A binder for this site on a TNase-like domain-containing protein from Alphaproteobacteria faces two kinds of chemistry. One loop presents aromatic rings that can be sheltered from water, while nearby strands and loops carry charged and polar groups that need partners if they are covered.

Target sequence: MFSSLILLAAASQCVAYVHDGDTLKRCDGQRLRLALIDAPEVAGSPSCQPRKRTTHWCDNAKGQAAKAALQRFMASGPVTIKYIGQQDFYGRPLVKVIVDGKDAGDYLIARGLARRWAR

Starting minibinder, 92 residues: HVERAVEEAGDDPERLLRVLERYLENGGDRDGDLAFRIWERTVRAARQRYAELEEEARAGDDPEIERRIDEVETVLAILKDEYPEYVERFNQ

The predicted pose of the binder on its target:
Amino acid sequence: MFSSLILLAAASQCVAYVHDGDTLKRCDGQRLRLALIDAPEVAGSPSCQPRKRTTHWCDNAKGQAAKAALQRFMASGPVTIKYIGQQDFYGRPLVKVIVDGKDAGDYLIARGLARRWAR
Amino acid sequence: HVERAVEEAGDDPERLLRVLERYLENGGDRDGDLAFRIWERTVRAARQRYAELEEEARAGDDPEIERRIDEVETVLAILKDEYPEYVERFNQ
């Protein structure tokens, strides 16, 4: 029996909740941002207020779907959080979230619930 | 002048943003180091305040906490969206 693999899975990062399709919060209170993807903002988000130069994706239906999909993805197995060593503008660490060898960002994009950042 | 207004604003992100806005409205040099330093100080203050509010949200049942977080997020959104050349410089 591969007990070491089980222990690695038991070292799953503790996530308190999914805030939206690209933002989650660790149990220690640190908010994290999924790297290299953008998920739609829900209705009422401050990012969706009219502004001279806003580029935010605002779509409440897809935003709620992206949040729910990320919640289901993370509930499907032990969560590994990989820090890429950068922060977003808000000071949140950029991360990749892996479950069962699968990347959360790729999962959401495949379902049309997120898109790659334009660079 | 503007330097005293920055000192009086301390670490208050909303007041610092107002100082930056008034400096530029009154003919301040948008390409100068002073405007960038005020902007940068505002970003750092807002990030710190944001982190503090998130910790407070976990610890308590403050019904105003979501509004306070929204206010700081709005300051950061303005700093990002309306000053893209400063964002570029900041990320270097």

At the start, binder residues Trp39, Val43, Leu76, Leu79, Lys80 and Val87 surround target Phe89. The binder's Tyr50, Glu73 and Leu76 lie against target Tyr90, and its Glu54 and Glu73 form salt bridges with target Arg31.

Each round changes the binder and compares it with the reference, the best design so far. All structures and effects on binding are computed estimates, presumably reasonable but not measured.

Round 1. Serine in place of Arg47, arginine in place of Glu73 and methionine in place of Lys80: keep or toss?

Prediction: Toss; binding worsens. In the reference, Arg47 hydrogen-bonds to the backbone of target Phe89, Lys80 rests against that residue, and Glu73 pairs with target Arg31. The variant cannot be placed reliably. Charge repulsion at position 73 is plausible, but the changes are not separated.

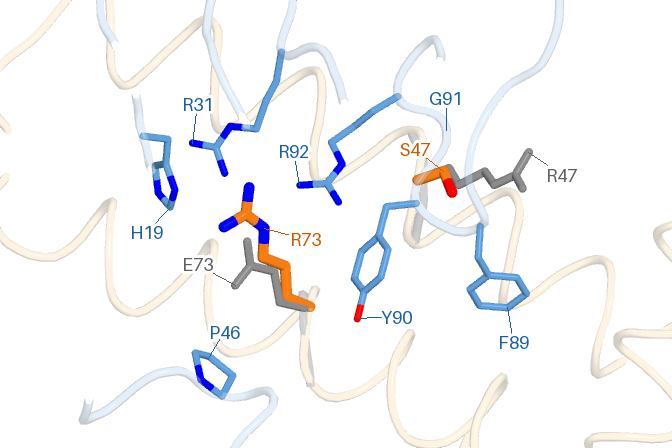
Arginine in place of Glu73 and serine in place of Arg47, laid onto the reference pose near target Arg31 and Phe89, with old side chains gray, new ones orange and target residues blue. Each close-up shows one of several predicted models, with close polar atoms joined by dashes; the discussion ignores those that don't recur across predictions.

Round 2. Does binding survive glutamate in place of Arg47 and valine in place of Glu54 intact?

Prediction: No, it weakens. No dependable arrangement emerges. Glutamate cannot donate arginine's hydrogen bond to the target backbone, and valine cannot form a salt bridge with target Arg31, so either loss could matter.

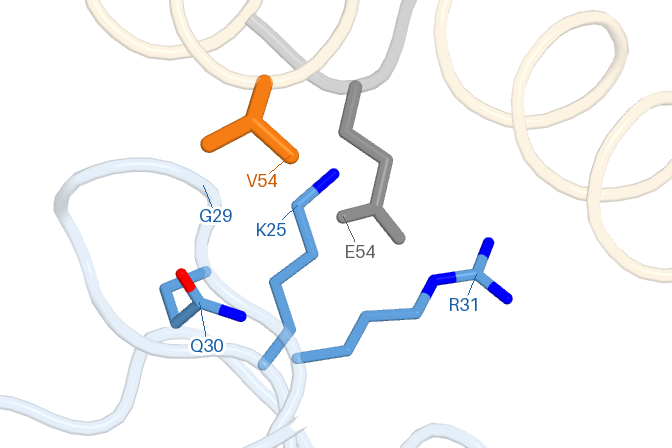
Valine in place of Glu54, near target Gln30 and Arg31.

Round 3. Could aspartate in place of Tyr50, serine in place of Ala77 and glutamate in place of Lys80 boost binding?

Prediction: No, binding likely stays level. Position 50 loses contact with target Tyr90 and Arg92. Meanwhile, Ser77 hydrogen-bonds to target Arg51 and, through its backbone, target Tyr90, and Glu80 bonds to target His56. Gains may offset losses; the reference stays.

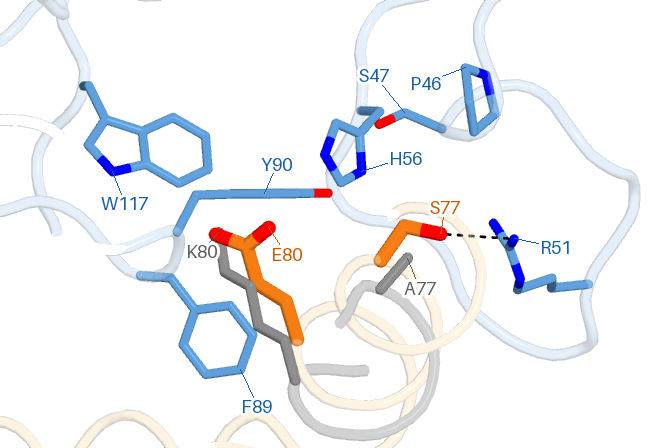
Serine in place of Ala77 and glutamate in place of Lys80, near target Arg51, His56 and Tyr90.

Round 4. Do lysine in place of Arg47, aspartate in place of Arg58 and aspartate in place of Leu79 give better affinity than the reference has?

Prediction: No, poorer affinity. The variant's placement is uncertain. Arg58 only grazes target Gly29 in the reference, whereas Arg47 and Leu79 both engage target Phe89. A charge beside that ring could be costly, as could altering the backbone bond.

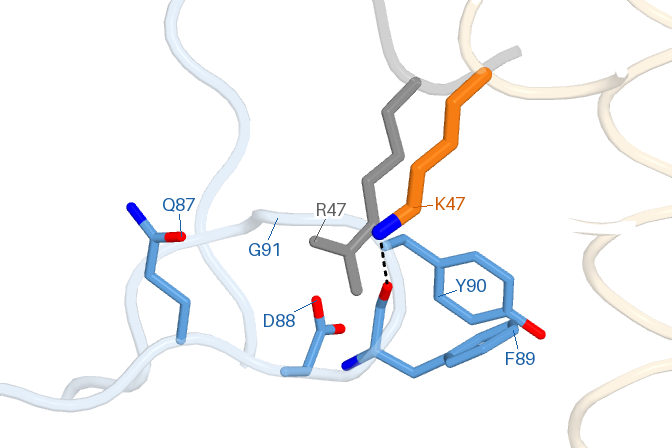
Lysine in place of Arg47, near target Asp88, Phe89 and Tyr90.

Round 5. Is tyrosine in place of Asp81 favorable or unfavorable for binding?

Prediction: Neither; it looks neutral. Aspartate skims target Arg53, Thr54 and His56, while tyrosine settles against that histidine, and binder Arg47 gains contact with target Phe89. The extra packing apparently adds little, and the change is not kept.

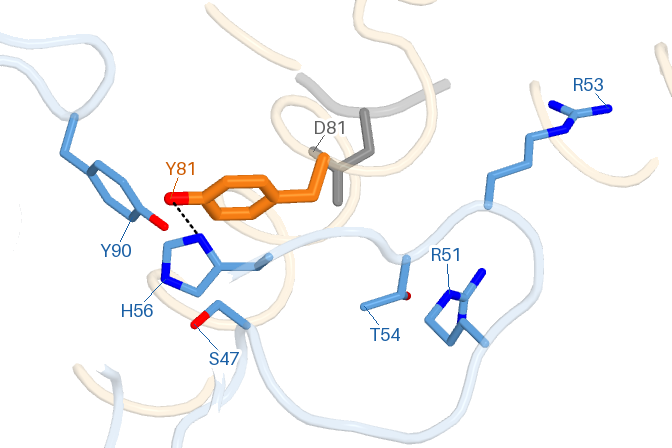
Tyrosine in place of Asp81, near target Arg53, Thr54 and His56.

Round 6. Glutamate in place of Lys80 and glutamine in place of Pro84: keep or toss?

Prediction: Keep; binding improves, and both enter the reference. Position 80 still lies against target Phe89, and Gln84 brushes target Arg53 and Thr55, where proline has no stable contact. These contacts explain little, though a more negative binder may suit this basic site.

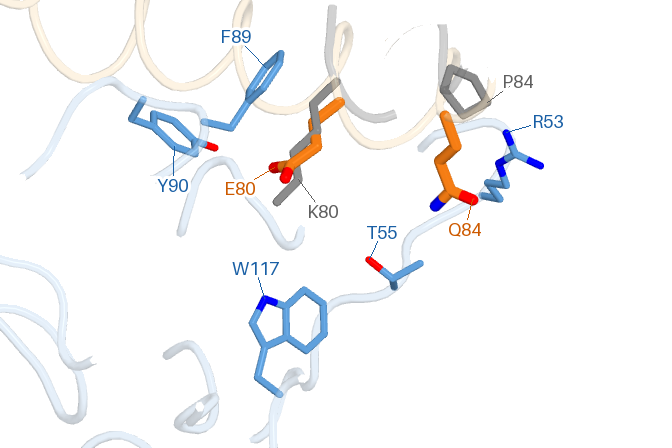
Glutamate in place of Lys80 and glutamine in place of Pro84, near target Arg53, Thr55 and Phe89.

Round 7. Does binding survive glutamate in place of Arg47, threonine in place of Glu80 and aspartate in place of Glu82?

Prediction: No, it weakens sharply. Arg47 and Glu80 both engage target Phe89 in the reference, while Glu82 only skims target Arg51 and Arg53. The variant has no reliable placement, so disruption around the phenylalanine is only an inference.

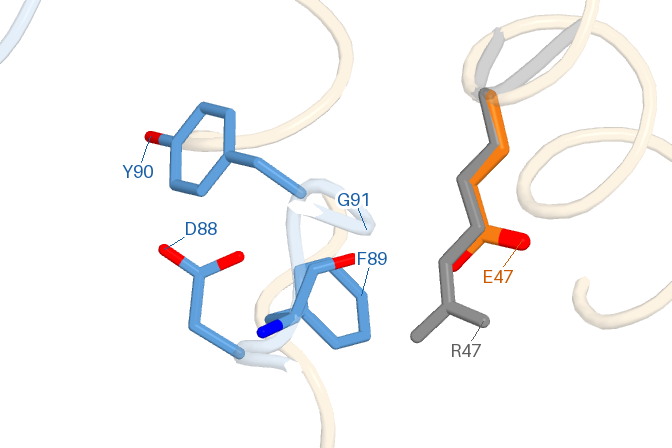
Glutamate in place of Arg47, laid onto the reference pose near target Asp88 and Phe89.

Round 8. Could phenylalanine in place of Trp39 and methionine in place of Val87 tighten the binder's grip?

Prediction: No, they likely reduce binding greatly. Both original residues help enclose target Phe89, and the variant finds no convincing fit. Since the replacements are also hydrophobic, shape probably matters, for the pocket or for the binder's fold.

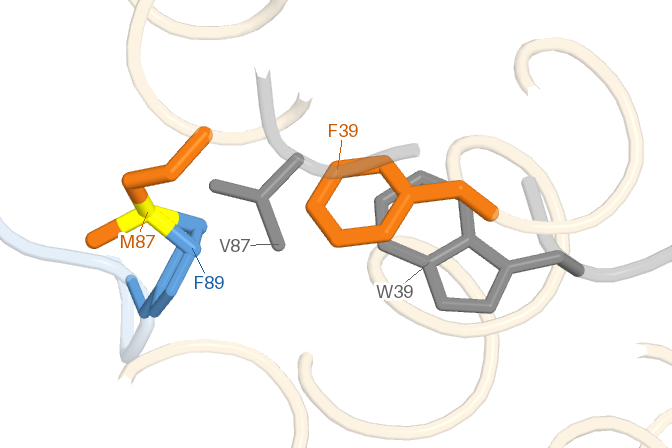
Methionine in place of Val87 and phenylalanine in place of Trp39, near target Phe89.

Round 9. Does glycine in place of Arg58 give better affinity than the reference has?

Prediction: Yes, far better affinity, and this becomes the reference. In the binder's loop, arginine touches target Asp28 and Gly29 and bonds to the former's backbone. Glycine instead bonds through its backbone to target Lys25, and binder Ala59 gains a backbone-to-backbone bond with target Cys27. Binder Glu54 also reaches the backbone of target Arg31, and binder Arg47 meets target Tyr90. Glycine's small size and flexibility probably let the loop settle closer.

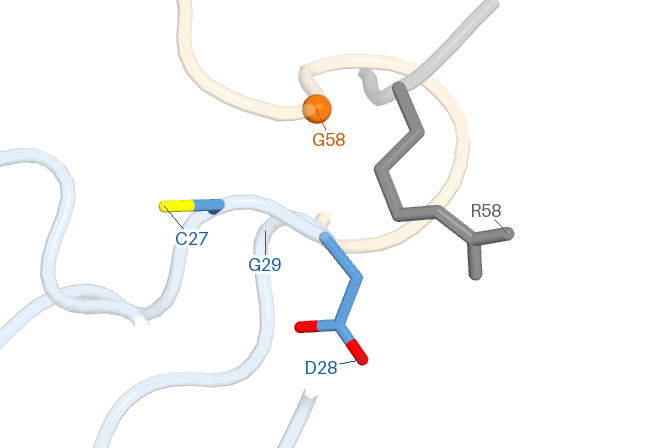
Glycine in place of Arg58, near target Cys27, Asp28 and Gly29.

Round 10. Is aspartate in place of Glu73 favorable or unfavorable?

Prediction: Strongly unfavorable. Aspartate keeps contact with target Pro46 and Tyr90 and adds a hydrogen bond to the latter, but the salt bridge with target Arg31 disappears. The charge is unchanged, so being one carbon shorter is the likely problem.

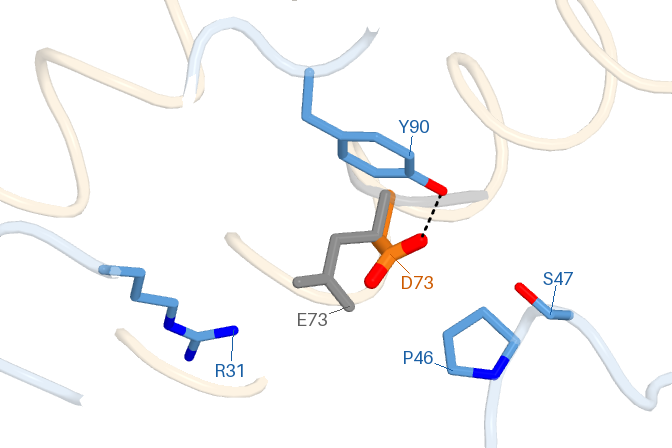
Aspartate in place of Glu73, near target Arg31, Pro46 and Tyr90.

Round 11. Phenylalanine in place of both Glu73 and Leu76, with glutamate in place of Asp81: keep or toss?

Prediction: Toss; binding worsens greatly. The rings preserve packing against target Pro46, Phe89 and Tyr90, and Glu81 retains a salt bridge with target Arg51 while adding a bond to target Thr54. However, position 73 loses its bridge to target Arg31, and binder Ala59 its bond to target Cys27. Those losses seem to outweigh the gains.

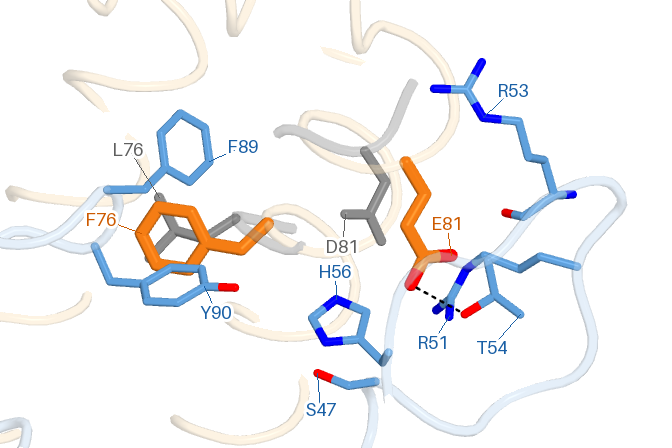
Glutamate in place of Asp81 and phenylalanine in place of Leu76, near target Arg51, His56, Phe89 and Tyr90.

Round 12. Does binding survive aspartate in place of Glu54 and proline in place of Leu79 intact?

Prediction: No, it weakens severely. In the reference, Glu54 bonds to target Gln30 and the backbone of target Arg31, and Leu79 flanks target Phe89. The variant's position is unresolved. Proline may distort the binder's fourth helix, though the shorter acid could contribute.

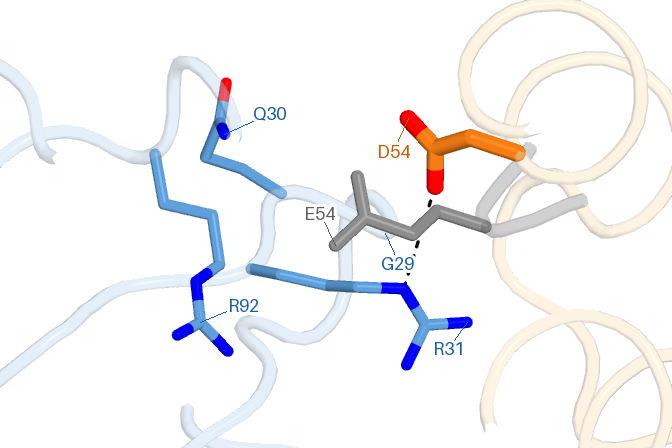
Aspartate in place of Glu54, near target Gln30 and Arg31.

Round 13. Could serine in place of Arg47, glutamine in place of Asp61 and tyrosine in place of Glu73 boost binding?

Prediction: No, binding likely falls steeply. Gln61 makes fuller contact with target Tyr17, but Ser47 loses the bond to target Phe89, and Tyr73 cannot pair with target Arg31. Binder Ala59 also releases target Cys27. A new salt bridge from binder Glu54 to target Arg31 apparently cannot compensate.

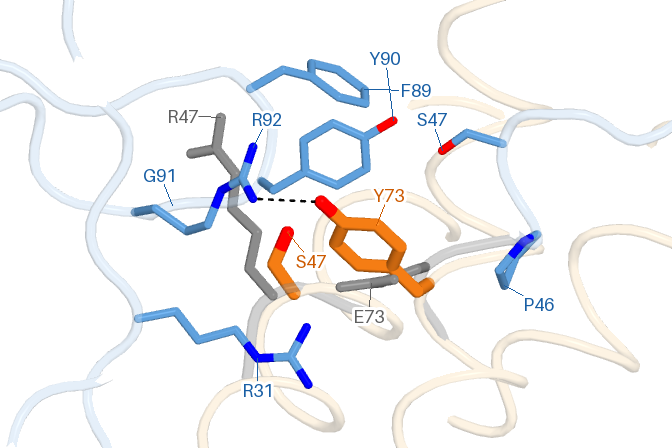
Tyrosine in place of Glu73 and serine in place of Arg47, near target Arg31, Phe89 and Tyr90.

Round 14. Do alanine in place of Gln48 and threonine in place of both Glu54 and Ile78 improve on the reference's affinity?

Prediction: No, about equal affinity, so the reference stands. Position 48 has no lasting contact either way, and position 78 still touches target Arg51. Thr54 gives up the hydrogen bonds to target Gln30 and Arg31, suggesting that they are dispensable here.

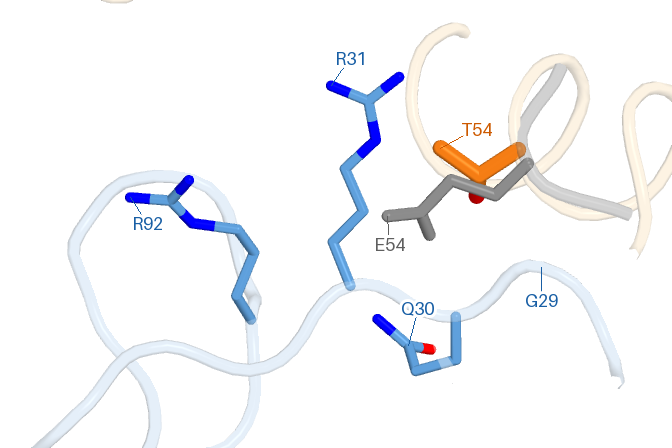
Threonine in place of Glu54, near target Gly29, Gln30 and Arg31.

Round 15. Is arginine in place of Glu73 favorable or unfavorable?

Prediction: Unfavorable. Contact with target Pro46 and Tyr90 persists, but a positive charge now sits beside target Arg31, and binder Ala59 loses its bond to target Cys27. Binder Arg47 gains contacts with target Asp88, Phe89 and Gly91, which may cushion the loss of the salt bridge.

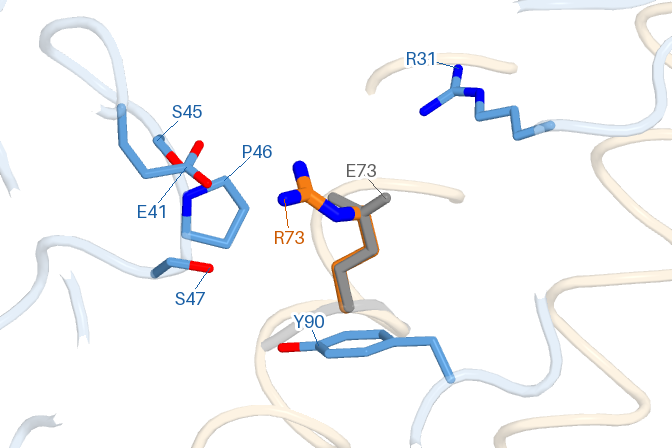
Arginine in place of Glu73, near target Arg31, Pro46 and Tyr90.

Round 16. Tryptophan in place of Glu66, alanine in place of Ile69 and glutamate in place of Asp81: keep or toss?

Prediction: Toss; binding is much worse. In the reference, Glu66 forms salt bridges with target Lys25 and Arg31, Ile69 leans on that arginine, and Asp81 engages target Arg51 and His56. No trustworthy complex emerges, but stripping partners from target Arg31 is a plausible cause.

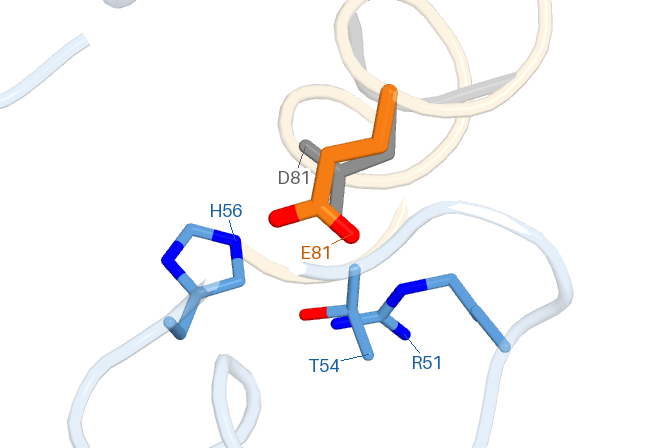
Glutamate in place of Asp81, laid onto the reference pose near target Arg51, Thr54 and His56.

Round 17. Does binding survive glutamine in place of Glu54, threonine in place of Ile78 and proline in place of Gln84?

Prediction: Yes, and it improves, so all three are kept. Gln54 preserves the bonds to target Gln30 and the backbone of target Arg31 without a charge. The restored Pro84 sits more fully against target Arg53, while Thr78 eases away from target Arg51 and binder Leu76 leaves target Phe89. No single change can take the credit.

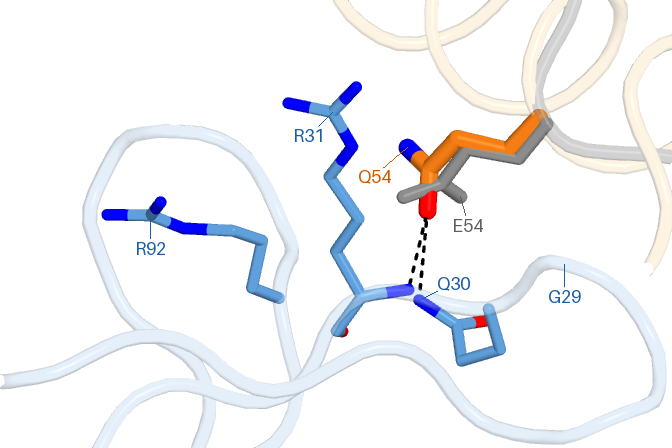
Glutamine in place of Glu54, near target Gln30 and Arg31.

This design is the best overall, with a confidently modelled interface and far better predicted binding than the start. It differs from the start by Gln54, Gly58, Thr78 and Glu80.

Final sequence: HVERAVEEAGDDPERLLRVLERYLENGGDRDGDLAFRIWERTVRAARQRYAELQEEAGAGDDPEIERRIDEVETVLATLEDEYPEYVERFNQ

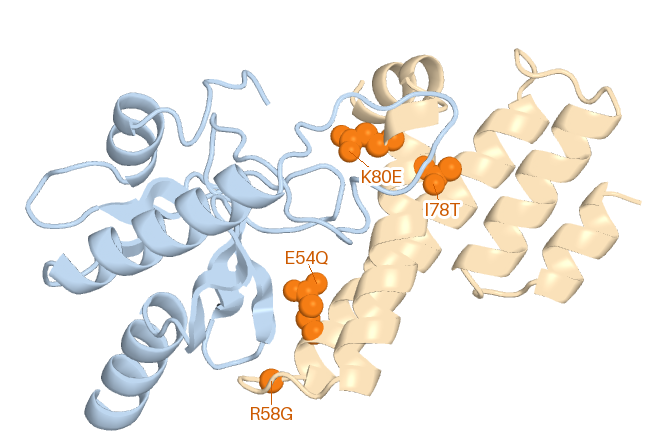
The final complex, with the target pale blue, the binder pale orange and side chains that differ from the start as orange spheres.

The predictions favor a fitted pocket around target Phe89, built from the binder's hydrophobic Trp39, Val43, Leu79 and Val87, with Glu80 alongside and Arg47 donating a hydrogen bond to the target backbone. Binder Tyr50 and Leu76 cover target Tyr90. Acids meet the basic residues: binder Glu73 pairs with target Arg31, binder Glu66 with target Lys25 and Arg31, and binder Asp81 with target Arg51.

The clearest predicted preferences in the binder are glutamate at 73, for both charge and reach, and glycine at 58, where the loop backbone meets the target. Position 54 can be polar without being charged. The predictions argue against shortening, neutralizing or reversing the acid at 73. Less directly, because those changes come in groups, they also discourage replacing Arg47, reshaping the pocket, putting a charge or proline at 79, and giving up Glu66 and Ile69.